The target was YgiN, a bacterial quinol monooxygenase. Its site combined a helical surface, an adjoining loop and a β-strand whose backbone was open to hydrogen bonding. Every structure and outcome described here was predicted by computation, and none was measured.

Target sequence: MSQLTVIATMRAKPGKEADLQEHLLRLVPQTRTEAGCIDYDLHRLQEDPSVFVMYENWVDRGELDKHLQMPYMRAFGAALPDLLRSPLELQMLDTLSTPRA

Starting minibinder, 67 residues: SMKEYTVEEGLEIVKNAPNISEDAKETLRKWILEIDKRKDELNVDLKIYAREEDGEWYPMVIEYYRR

Structure prediction before any mutation:
């Protein structure tokens, strides 16, 4: 298994939590249509509901790069300075355990 | 086309971006400078992406990755 796992963390400005959530929810169905998208799941931190996390699995880095260049991703990126209190955080992960069957 | 830029290039793109509010430009500038200043301390790589559309440059995403 050589898929790429990504954890994207987004911290909303005070008062922008609902707007950020709406933006992120719109990305989900569009991203899931991409052939290289294995998983794209939106979460919110329980202890701080201003913090959102996208759990992503991609076929490889090239597919993630294609995703980041999609028009809807570029539109989302342009909105981030108005929505986030800190920069988007990406963590690229190596999967060490065998995936479930 | 989307491409990765240096800090100096990114700051210029942000300065000249046509569809970004002045508050957003200030935010993007602060993010670029702060991450660049602290990237070894934070153990991150800084990536600045922009695209050209209709002959104008738009800052797209400022990302950092935990190393």

Initially, the binder's second helix lay over target Pro81 and Pro87, its second strand ran beside target Glu89 and Leu90, and its first strand faced target Arg74. Each step edited the best binder so far, called the working design, and only improvements were carried forward.

In step 1, the p.Ala24Tyr and p.Lys47Met variant showed poorer predicted binding. Binder Ala24, in the second helix, had rested on target Pro81, while first-strand Lys47 had no lasting contact. The variant could not be placed reliably, so its contacts offered no explanation.

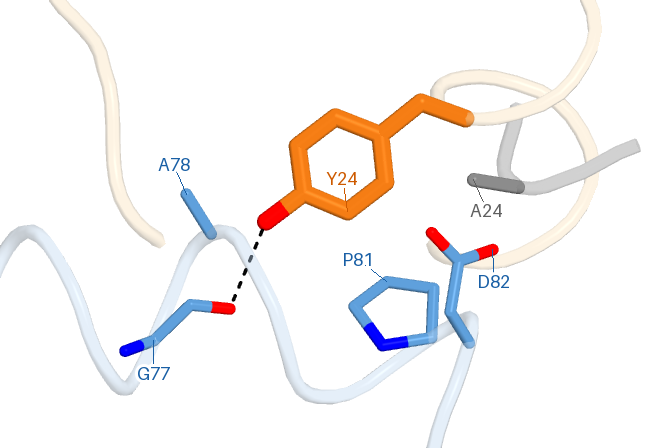
The p.Ala24Tyr edit near target Pro81 and Asp82, with the old side chain gray, the new one orange and target residues blue. Here and below, any dashes link polar atoms that lie close in one sampled model; the text counts only contacts that most of the models share.

Step 2 paired p.Ala24Tyr with p.Glu63Ile, and the modelled variant bound about as favorably as the working design. Binder Tyr24 reached target Asp82 as well as Pro81. In the second strand, Ile63 exchanged packing against target Leu90 for Pro87 and Glu89, and formed backbone hydrogen bonds with Leu88 and Leu90. The added contacts brought no net benefit.

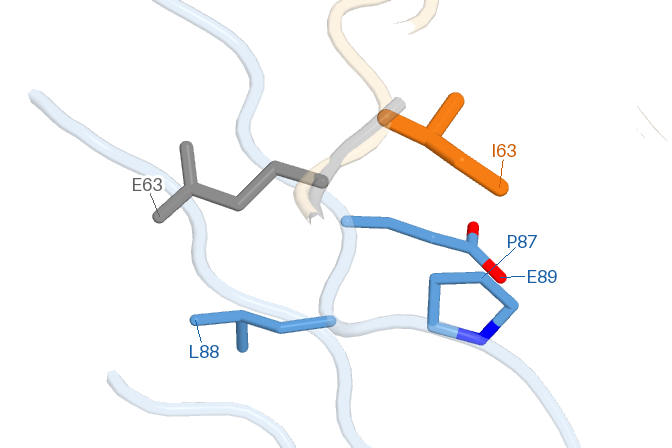
The p.Glu63Ile edit beside target Pro87, Leu88 and Glu89, with the old binder overlaid on the new pose.

Step 3 introduced p.Arg51Val and p.Tyr65Lys, and the predicted consequence for complex formation was a gain. In the binder's first strand, Val51 still touched target Arg74 but no longer held a positive charge beside it. In the second, Tyr65 had lain against target Leu90 and Met92, whereas Lys65 met Glu89 and Gln91 and bonded to the Leu90 backbone. Binder Val61 and Ile62 also gained contacts with target Pro87 and Leu88, respectively. Less repulsion, better strand alignment or both may have helped. Both edits were kept.

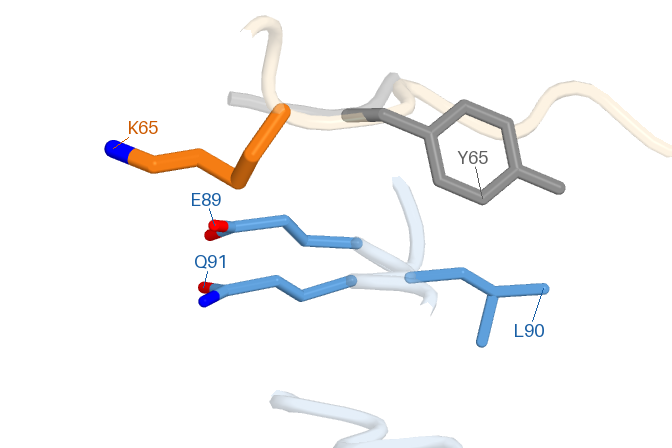
The p.Tyr65Lys edit beside target Glu89, Leu90 and Gln91, with the old binder overlaid on the new pose.

After p.Met2Glu and p.Glu53Trp in step 4, the binder was expected to bind more loosely. In its N-terminal loop, Glu2 lost methionine's contact with target Leu68 but formed a salt bridge with Arg74. First-strand Trp53 covered target Pro71, Arg74 and Ala75, where glutamate had only grazed Arg74. These additions apparently did not make up for the side chains removed.

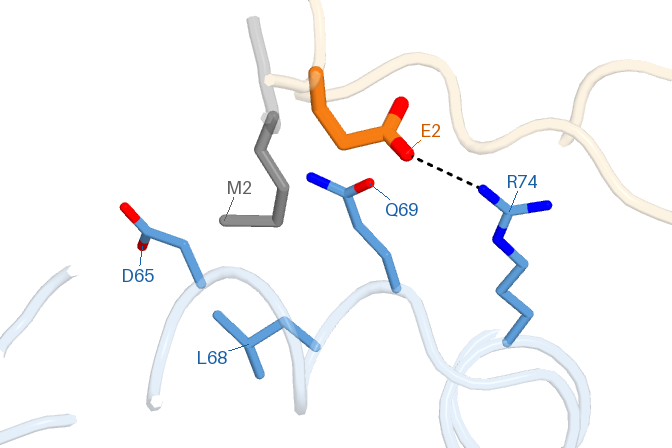
The p.Met2Glu edit near target Leu68, Gln69 and Arg74.

In step 5, the p.Glu53Arg variant showed far poorer predicted binding. No dependable pose emerged, but reversing a charge beside target Arg74 plausibly turned attraction into repulsion.

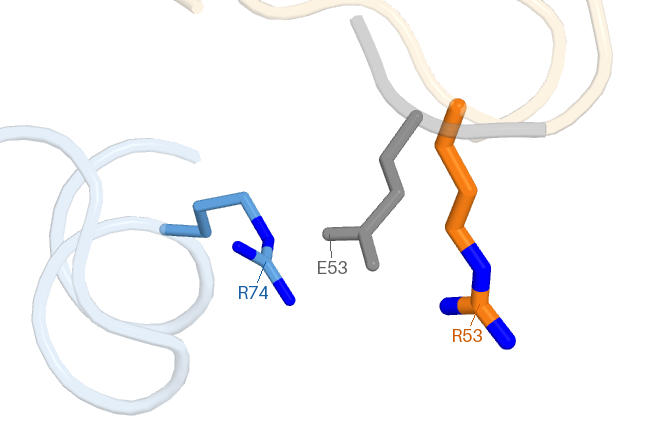
The p.Glu53Arg edit near target Arg74, with the variant overlaid on the earlier pose.

With p.Glu63Pro and p.Tyr64Phe, the step 6 variant bound less favorably in the models than the working design. Binder Glu63 had paired with the backbone of target Leu88 and Leu90, while Tyr64 covered Leu90 and Met92. The new pose was uncertain. Proline lacks the amide hydrogen used in strand pairing, making it the likelier cause, although neither edit was isolated.

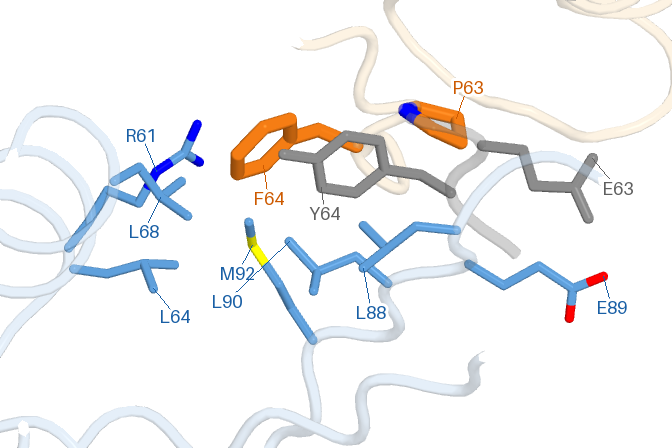
The p.Glu63Pro and p.Tyr64Phe edits near target Leu88, Glu89, Leu90 and Met92.

Step 7 combined p.Ser1Glu and p.Thr27Tyr, and the computed result was a large loss. Binder Ser1 had only brushed target Gln69, while Thr27, in the second helix, sat against target Pro81. A tyrosine ring might have crowded that spot, but without a trustworthy pose the cause remained open.

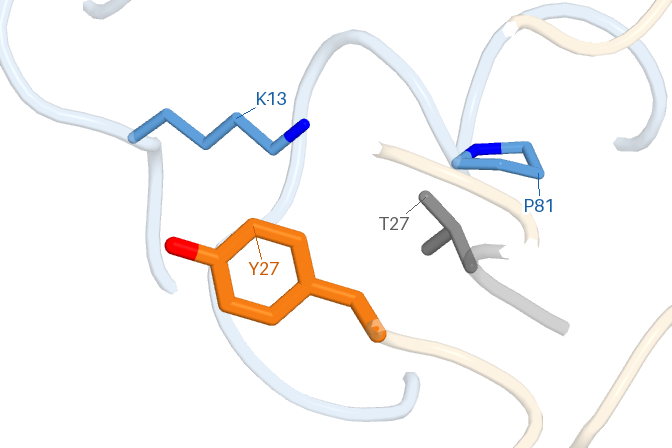
The p.Thr27Tyr edit near target Lys13 and Pro81.

After p.Pro59Val in step 8, the binder was predicted to bind much more tightly. Its Pro59 had no persistent contact, Val59 only skimmed target Gly77, and binder Met2 lost touch with target Leu68, so contacts did not explain the gain. Valine suits β-structure and restores a backbone amide hydrogen, so it may have steadied the second strand. The edit was kept.

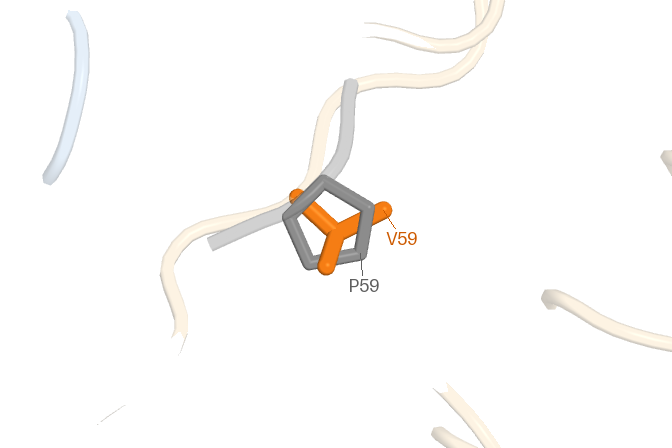
The p.Pro59Val edit, with no target residue close enough to draw.

In step 9, the p.Val61Pro and p.Lys65Tyr variant showed much poorer computed binding. Binder position 61 lost its packing against target Pro87, and position 65 exchanged a salt bridge with target Glu89 for a hydrogen bond. A distorted strand, the lost charge pair or both probably outweighed a new hydrogen bond from binder Tyr49 to target Arg61.

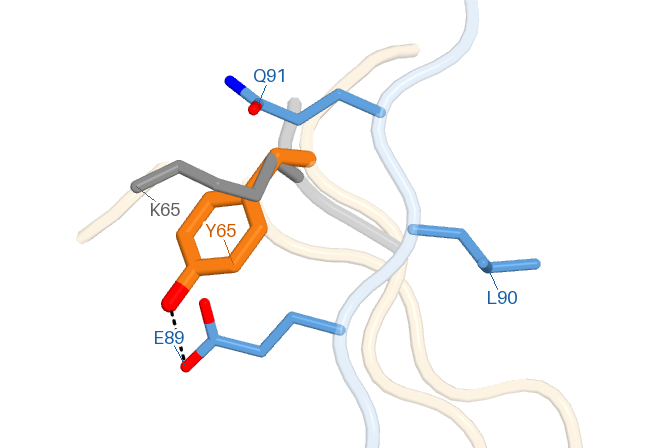
The p.Lys65Tyr edit beside target Glu89, Leu90 and Gln91.

Step 10 made p.Ser1Val and p.Val61Leu, and the modelled complex was less favorable than the working design's. The binder's first residue stayed marginal, while Leu61 only grazed target Pro87 and Leu88. Contacts gained elsewhere, including binder Met60 with target Met73, did not compensate. The β-branched valine may have fitted both the strand and target Pro87 better than leucine or proline.

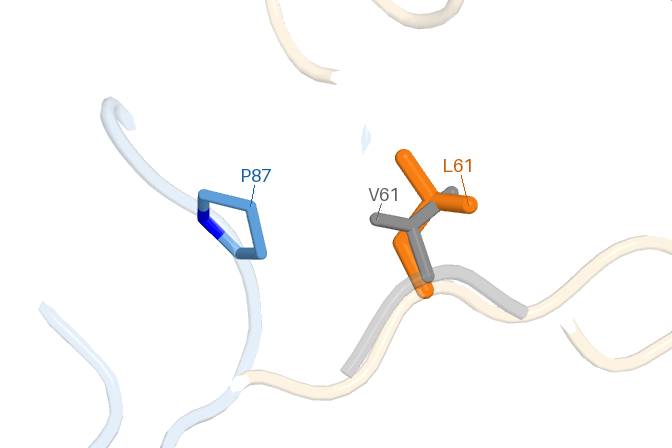
The p.Val61Leu edit beside target Pro87.

For p.Met2Leu and p.Lys65Tyr in step 11, the predicted consequence was a large loss. Binder Leu2 kept the backbone hydrogen bond to target Gln69 and added contact with Leu68, while Tyr65 again gave up the salt bridge to target Glu89. The repeat suggested that lysine's charge mattered, although p.Lys65Tyr was never tested alone.

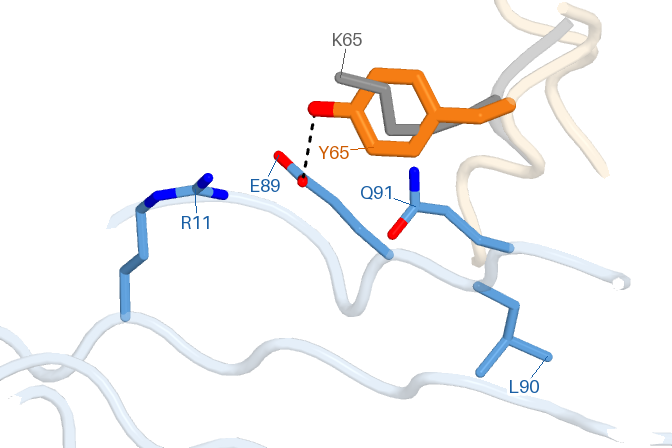
The p.Lys65Tyr edit near target Arg11, Glu89 and Gln91.

After p.Tyr58Gly and p.Glu63Lys in step 12, the binder was expected to bind much as before. Its second strand lost the Tyr58 contact with target Arg74. Lys63 replaced a like-charge approach to target Glu89 with a salt bridge, but came near the positive target Arg11. These effects may have cancelled, and neither edit was kept.

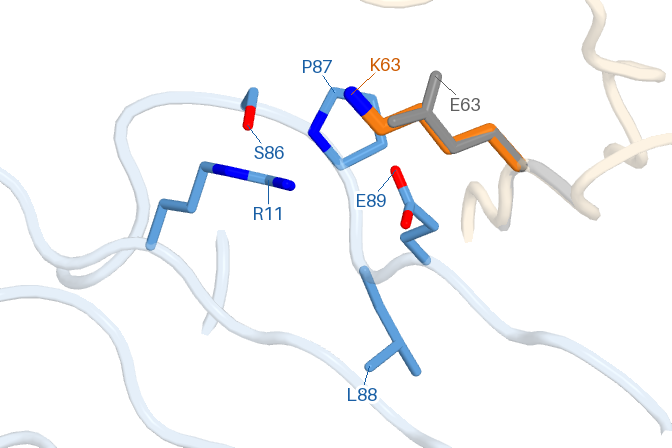
The p.Glu63Lys edit near target Arg11, Pro87 and Glu89.

In step 13, the p.Ser1Gln and p.Val51Trp variant showed essentially unchanged predicted binding. Binder Gln1 stayed peripheral, and Trp51 met target Arg74 as valine had. Binder Met2 and Trp31 gained contacts, while Ala24 parted from target Pro81. Position 51 seemed to accept uncharged side chains of quite different sizes.

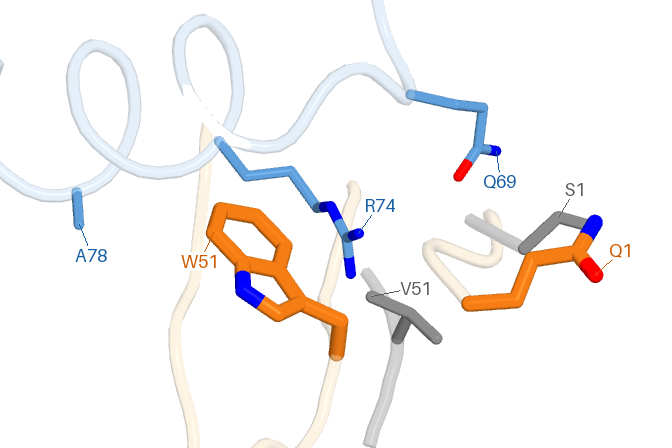
The p.Val51Trp and p.Ser1Gln edits near target Gln69, Arg74 and Ala78.

With p.Met2Leu and p.Ala24Asn, the step 14 variant was modelled to bind less favorably than the working design. This time binder Leu2 touched target Leu68 but lost both packing and hydrogen bonding with Gln69. Asn24 stayed on target Pro81, while binder Val61 left Pro87. Either edit could have shifted how the binder sat.

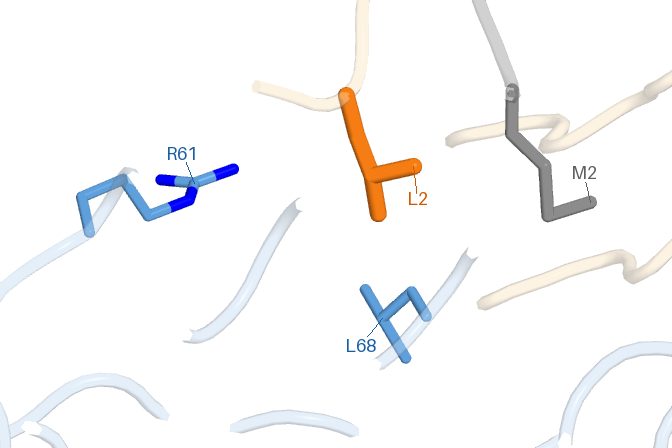
The p.Met2Leu edit near target Arg61 and Leu68, with the old binder overlaid on the new pose.

Step 15 brought p.Ser1Glu and p.Trp31Tyr, and the computed effect on binding was a large loss. The binder's faint position 1 contacts were unchanged. In its second helix, Trp31 had spanned target Pro81, Leu84, Ser86 and Pro87, whereas Tyr31 covered only the last two and hydrogen-bonded to the Leu84 backbone. The smaller ring was the likelier cause, though p.Ser1Glu had also featured in step 7's large loss.

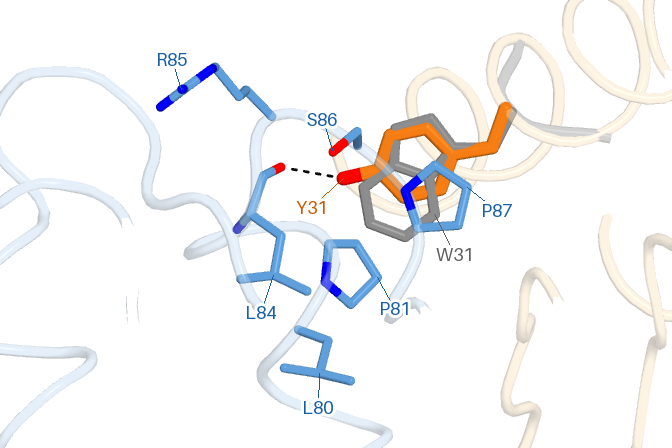
The p.Trp31Tyr edit near target Pro81, Leu84, Ser86 and Pro87.

After p.Glu63Asp in step 16, the binder was predicted to bind more loosely. Contacts did not explain this, since the backbone bonds to target Leu88 and Leu90 and the like charge beside Glu89 all persisted. Aspartate's low preference for β-strands may have contributed.

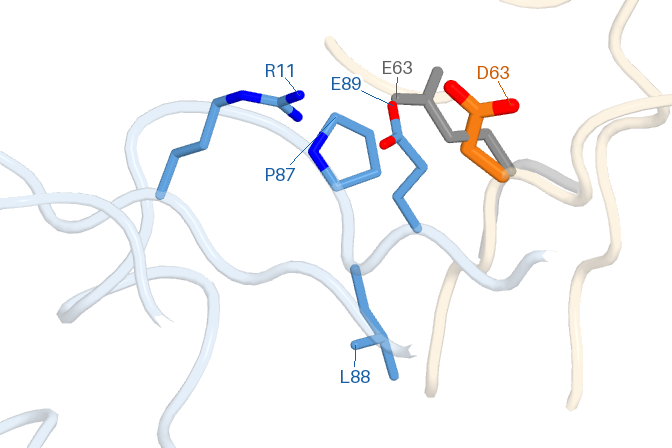
The p.Glu63Asp edit near target Arg11, Leu88 and Glu89.

In step 17, the p.Ile35Tyr and p.Glu63Thr variant showed better predicted binding. In the binder's second helix, Tyr35 settled against target Pro87, which isoleucine had scarcely reached. Thr63 also met Pro87, kept the backbone pairing and removed the negative charge beside target Glu89. Aromatic packing against proline and a neutral, strand-favoring residue were both plausible contributors. Both edits were kept.

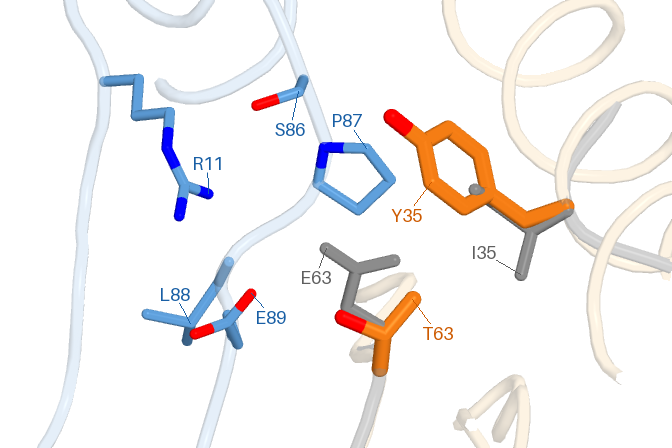
The p.Glu63Thr and p.Ile35Tyr edits near target Pro87, Leu88 and Glu89.

Step 18 made p.Met60Leu and p.Tyr64Gln, and the modelled variant bound about as favorably as the working design. In the binder's second strand, Leu60 traded packing against target Gly77 for glancing contacts with Leu68, Gly77, Leu80 and Leu88. Gln64 retained target Met92 but lost Leu90. Both positions appeared to allow some variation, and neither edit was kept.

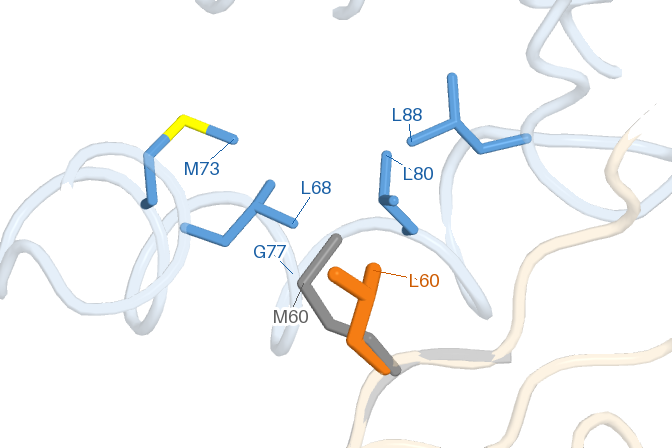
The p.Met60Leu edit near target Leu68, Gly77, Leu80 and Leu88.

The best design came from step 17 and carried p.Ile35Tyr, p.Arg51Val, p.Pro59Val, p.Glu63Thr and p.Tyr65Lys. It was predicted to bind far better than the start, with a confidently modelled interface.

Final sequence: SMKEYTVEEGLEIVKNAPNISEDAKETLRKWILEYDKRKDELNVDLKIYAVEEDGEWYVMVITYKRR

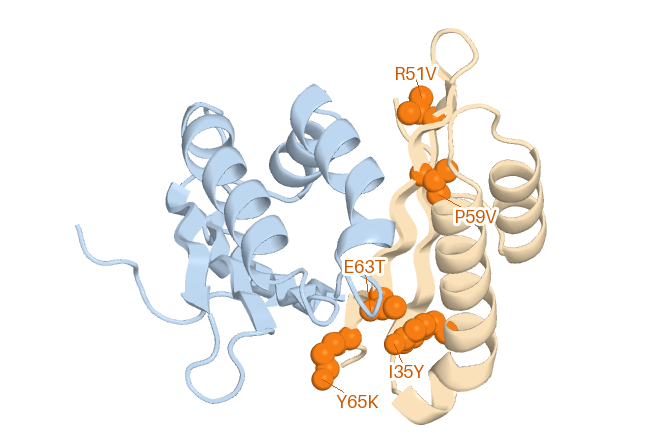
The whole final complex, with the target pale blue, the binder pale orange and side chains that differ from the start as orange spheres.

The predictions favored a binder strand paired, through the backbone at positions 63 and 65, with target Leu88 and Leu90. Along that strand they preferred β-branched residues (Val59, Val61 and Thr63) and a positive Lys65 beside target Glu89, with binder Ile62 covering the two leucines. Target Pro81 and Pro87 were best served by the binder's broad Trp31 ring, supported by Tyr35, Leu28 and the small Ala24 and Thr27. Around target Arg74, the favored arrangement was an uncharged binder residue 51 and an acidic Glu53, which formed a salt bridge in the final model, while Met2 held target Gln69.

The predictions argued against proline in the pairing strand, aspartate at binder position 63 and positive charge near target Arg74. They also disfavored a smaller ring at position 31 and tyrosine at 65. Only p.Glu53Arg, p.Pro59Val and p.Glu63Asp were tested alone, so the other preferences rested on paired edits and modelled contacts.